User: The target is an antibiotic biosynthesis monooxygenase from Phenylobacterium.

Target sequence: MPIMALFRSSRVDRAKYDAIIEQLDLERSPPPGAMTHTCGFDENGICVADVWNTREDFEAFMTDRLAPVFAKLNLDMERPAIIDVYAMSATDAVDRYKPALAVA

Starting minibinder: MIRREDLREFIFSDDAAVRRAAAKAFAREHLEHGSEFSEDEFRGYLRALVGTAADVERVLAEV

Advisor: All structures and outcomes here are computed by a structural model and remain unverified by measurement.

User: What does I11Q+R19Y+T52H do to the binder?

Advisor: It underperforms the starting design in silico. Originally, binder Ile11 rests against target Thr63, Arg19 against target Arg79, and Thr52 against target Asp76. The variant cannot be placed reliably, and no single mutation can be blamed.

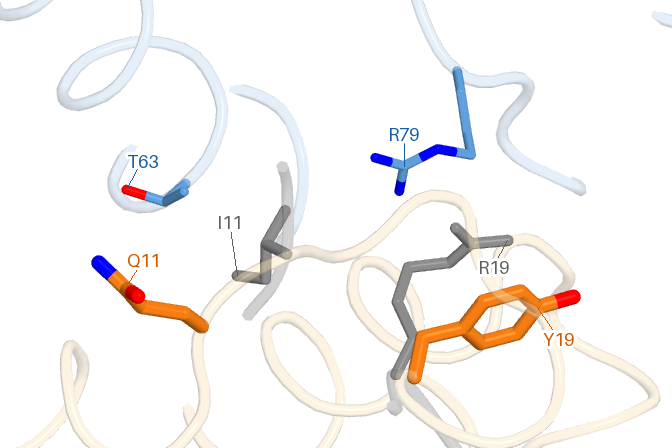
I11Q and R19Y are overlaid on the earlier pose near target Thr63 and Arg79, with old side chains gray, new ones orange and target residues blue. These views use one predicted model apiece and draw its polar contacts as dashes; a bond that most other predictions lack is treated as absent in the text.

User: And R8Y+F12W+R47Y?

Advisor: Predicted affinity falls, and the pose becomes uncertain. Binder Arg8 forms a salt bridge with target Asp64, Phe12 nestles among target Glu59, Met62, Thr63 and Ile82, and Arg47 hydrogen-bonds to target Asn74. Lost charge or added aromatic bulk could be responsible.

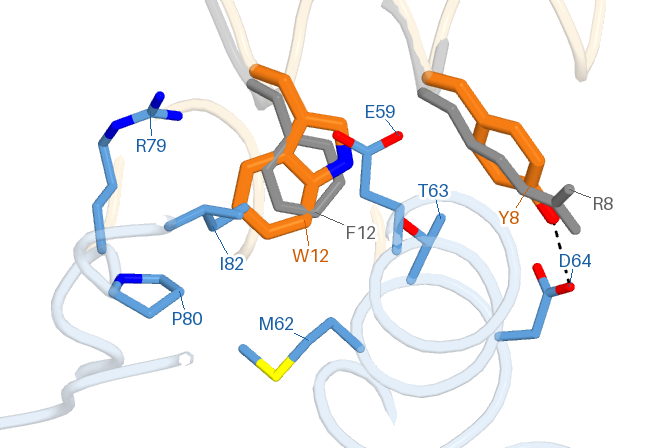
F12W and R8Y are shown with target Glu59, Met62, Thr63, Asp64 and Ile82.

User: How does R8S+R43F+T52K fare?

Advisor: It is predicted to bind worse, with no dependable pose. Serine cannot reproduce binder Arg8's salt bridge, although the changes at Arg43, which grazes target Ala71, and at loop residue Thr52 may also matter.

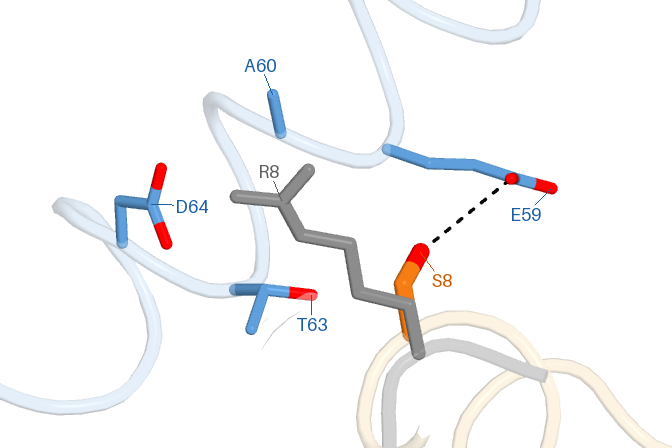
R8S is shown with target Glu59, Ala60, Thr63 and Asp64.

User: What about V18E+G51A+A53P?

Advisor: This step is predicted to impair binding. Binder Val18 has no lasting target contact, but the backbones of Gly51 and Ala53 hydrogen-bond to target Met77 and Asp76, respectively. Alanine restricts the turns open to glycine, and proline lacks an amide hydrogen, so disrupted backbone pairing may explain why the model finds no clear pose.

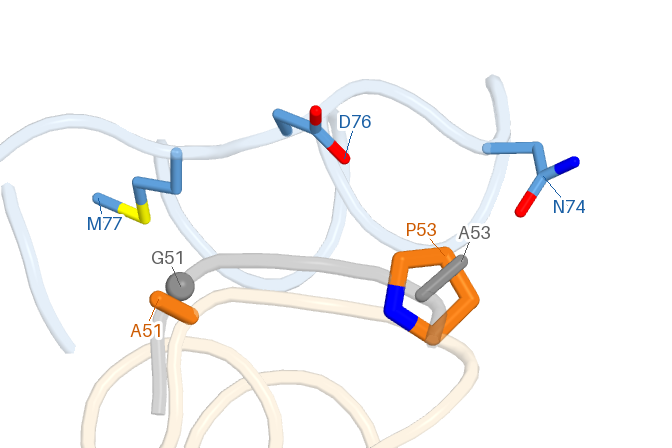
G51A and A53P are shown with target Asn74, Asp76 and Met77.

User: And F12Y alone?

Advisor: It underperforms in silico. Adding just a hydroxyl to this ring in the binder's first helix leaves the pose unresolved. The site around target Met62 and Ile82 probably lacks room or a partner for that polar group.

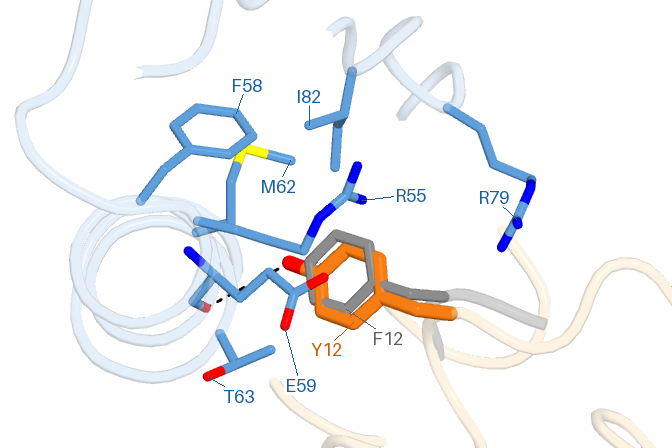
F12Y is shown with target Glu59, Met62, Thr63 and Ile82.

User: What happens with R4E+R19K+Y45D?

Advisor: Predicted affinity drops. Binder Tyr45 touches target Thr63 and hydrogen-bonds to Asp64, which binder Arg4 also brushes. The new acids could repel Asp64, but the variant has no trustworthy pose, and R19K's share is unknown.

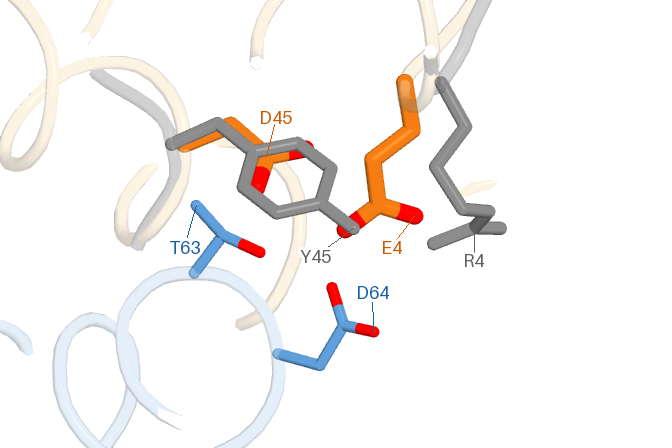
Y45D and R4E are overlaid on the earlier pose beside target Thr63 and Asp64.

User: And R8E+S13D+Y45L?

Advisor: This is predicted to bind worse, and its placement is unclear. Binder Glu8 reverses the charge facing target Asp64, while Leu45 cannot supply tyrosine's hydrogen bond. Binder Ser13 bonds to target Arg79 through backbone, so its replacement is harder to judge.

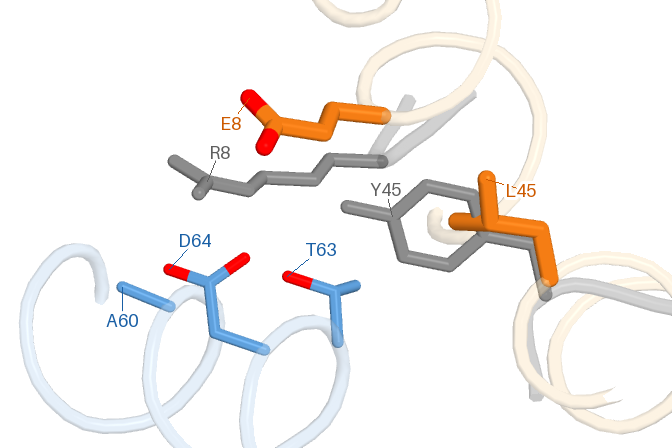
R8E and Y45L are shown with target Ala60, Thr63 and Asp64.

User: What does R47L do?

Advisor: It outperforms the starting design in silico and becomes the incumbent. In the binder's third helix, Arg47 touches target Ala71 and hydrogen-bonds to Asn74 and the Leu75 backbone. Leucine gives up those bonds and settles against target Phe70, Ala71 and Met77. Covering this greasy patch apparently outweighs the lost polar contacts.

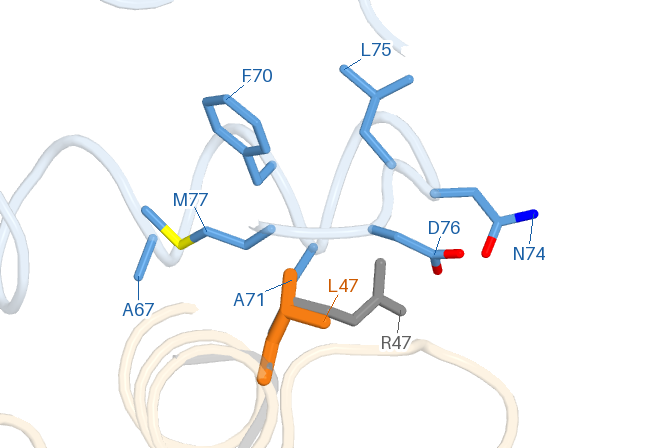
R47L is shown with target Phe70, Ala71, Asn74, Leu75 and Met77.

User: And adding A53V?

Advisor: Predicted affinity rises, so the mutation is kept. At the start of the binder's fourth helix, valine preserves alanine's backbone hydrogen bond to target Asp76 and also reaches target Asn74. The branched side chain likely adds packing without disturbing the backbone.

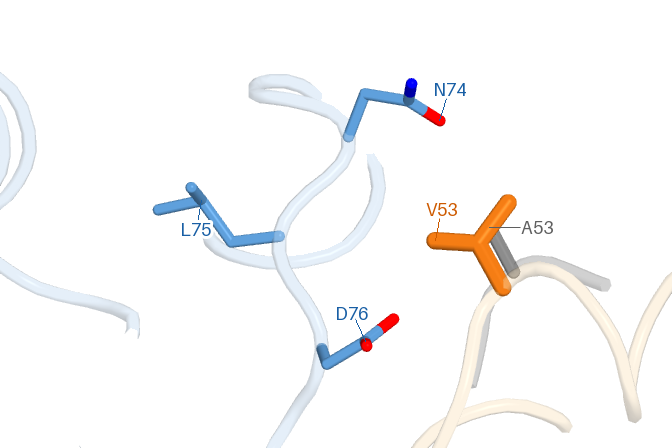
A53V is shown with target Asn74, Leu75 and Asp76.

User: How about A48R?

Advisor: It is predicted to bind far worse than the incumbent. Binder Ala48 only skims target Ala67, Met77 and Arg79. Arginine gains a salt bridge to target Glu59 and leans on Met77, but sits near the positive Arg79. Although binder Arg4 gains a bridge to target Asp64, Arg8 loses its hold on target Thr63, and Phe12 on target Met62. The long side chain seems to displace the first helix.

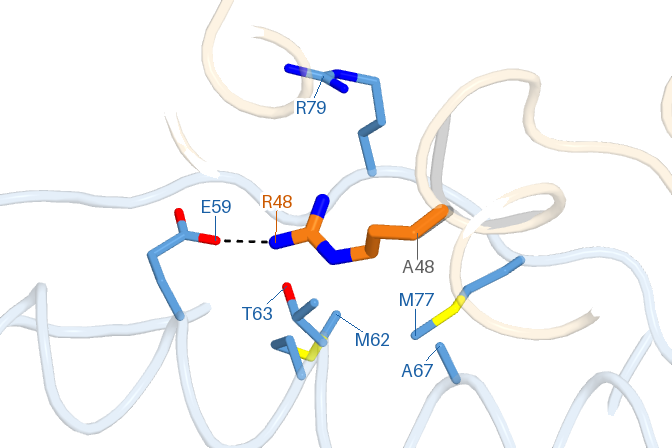
A48R is shown with target Glu59, Met62, Thr63, Met77 and Arg79.

User: What does R8D do?

Advisor: It is predicted to impair binding. Aspartate still hydrogen-bonds to target Thr63, but loses arginine's packing against Ala60 and Thr63 and its salt bridge to Asp64. Binder Tyr45 also lets go of Asp64. New bridges from binder Arg4 to target Asp64 and binder Asp14 to target Arg79 do not compensate, suggesting that position 8 needs length and positive charge.

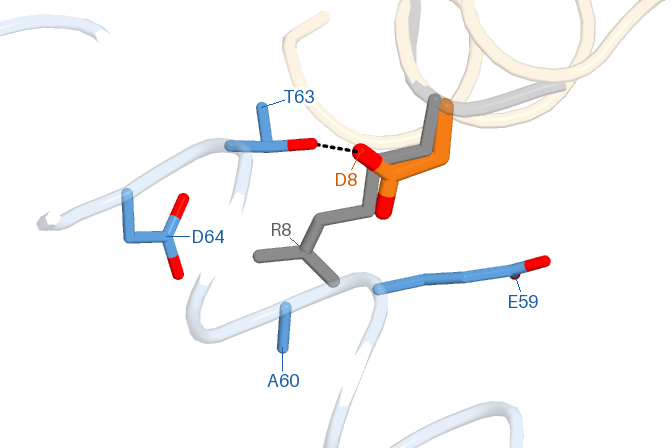
R8D is shown with target Glu59, Ala60, Thr63 and Asp64.

User: And R19Y by itself?

Advisor: Predicted affinity falls sharply, leaving no convincing pose. Arg19, in the binder's second helix, lies against target Arg79 despite their like charges. Removing that repulsion might look helpful, and the contacts do not explain why tyrosine fares so poorly.

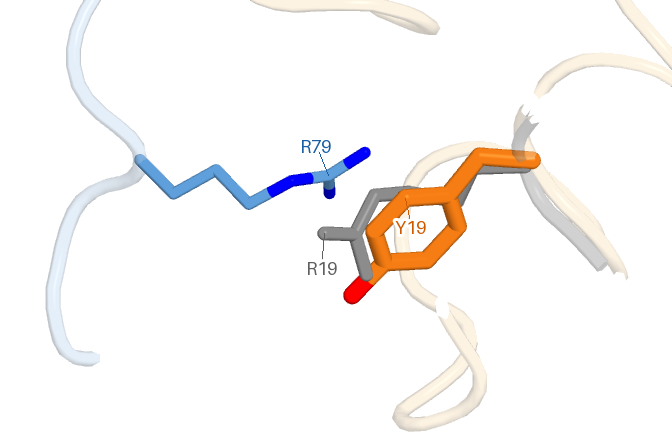
R19Y is shown with target Arg79.

User: What about I11V+S35T+A61G?

Advisor: The combination outperforms the incumbent in silico and replaces it. Binder Val11 keeps isoleucine's contact with target Thr63 and its backbone bond to Arg79, while positions 35 and 61 make no persistent target contact. Binder Arg4 now bridges to target Asp64, Arg8 reaches target Glu59, and Tyr45 hydrogen-bonds to target Thr63. The helices may seat more closely, but the credit cannot be divided.

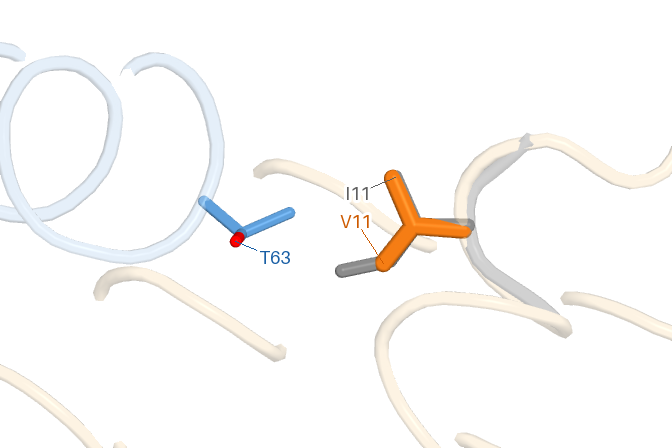
I11V is shown with target Thr63.

User: And I2M+D6E+Y45M?

Advisor: These mutations are predicted to improve binding and are carried forward. Binder Met45 stays against target Thr63 but gives up tyrosine's hydrogen bonds to Thr63 and Asp64, so those appear dispensable here. Positions 2 and 6 do not engage the target, and the contacts leave the gain unexplained.

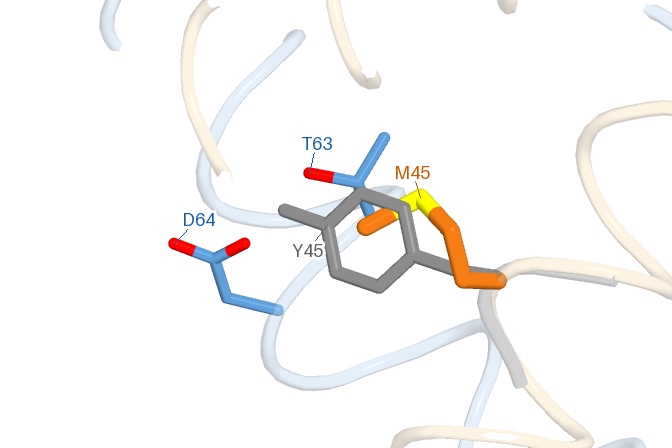
Y45M is shown with target Thr63 and Asp64.

User: How does A25T+D55E+V63A fare?

Advisor: Predicted affinity is about the same, and the incumbent stays. None of these binder positions holds a contact with the target, before or after.

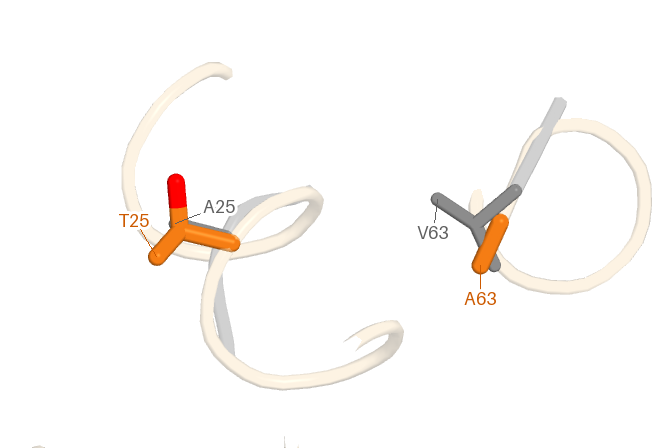
A25T and V63A are shown, with no target residue near enough to draw.

User: And M2I+V18E+A25T?

Advisor: It roughly ties in silico, so the incumbent remains. These binder residues also form no stable target contacts. Tolerance of V18E here suggests that the earlier V18E+G51A+A53P setback arose at position 51 or 53.

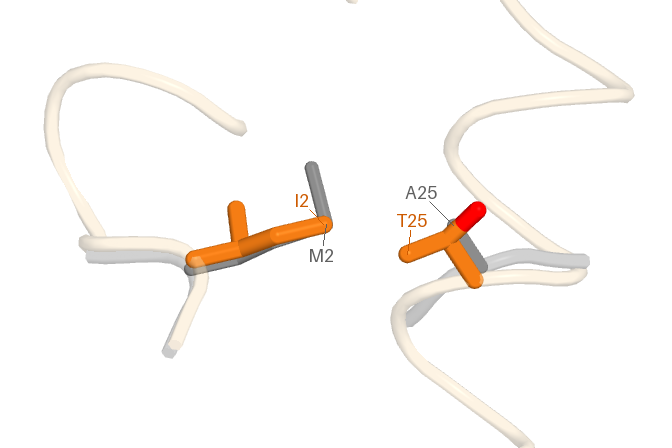
M2I and A25T are shown, with no target residue within drawing range.

User: Which design is best overall?

Advisor: The one carrying I2M+D6E+I11V+S35T+Y45M+R47L+A53V+A61G is predicted to bind far better than the start, with a confidently modelled interface.

Its sequence: MMRREELREFVFSDDAAVRRAAAKAFAREHLEHGTEFSEDEFRGMLLALVGTVADVERVLGEV

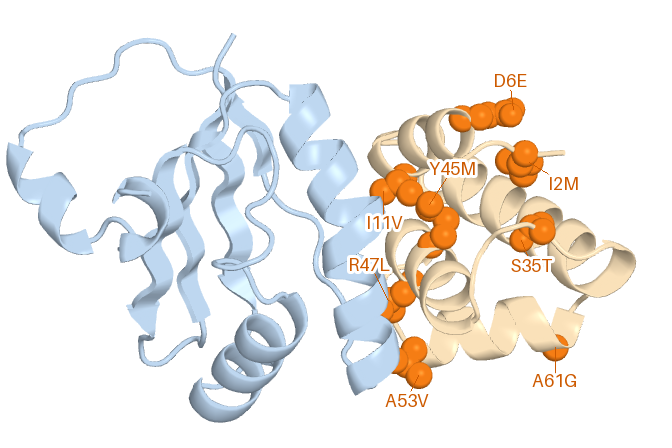
The final complex shows the target in pale blue, the binder in pale orange and the changed side chains as orange spheres.

User: What does this target want from a binder?

Advisor: Along the target's helix, the predictions favor binder Arg4 and Arg8 facing Asp64, Phe12 against Met62 and Ile82, and nonpolar side chains such as Val11 and Met45 against Thr63. They also favor Leu47 over target Phe70, Ala71 and Met77.

Along the target's loop, they favor Val53 beside Asn74 and preserved backbone hydrogen bonds: binder Gly51 to Met77, Val53 to Asp76, and Val11 and Ser13 to Arg79. Binder Arg19 is best retained, and position 48 kept small.

They disfavor aspartate at binder position 8, tyrosine at 12 or 19, and arginine at 48. With less certainty, since the evidence comes from combined mutations, they also disfavor other acids facing target Asp64 and changes that constrain the backbone at binder positions 51 and 53.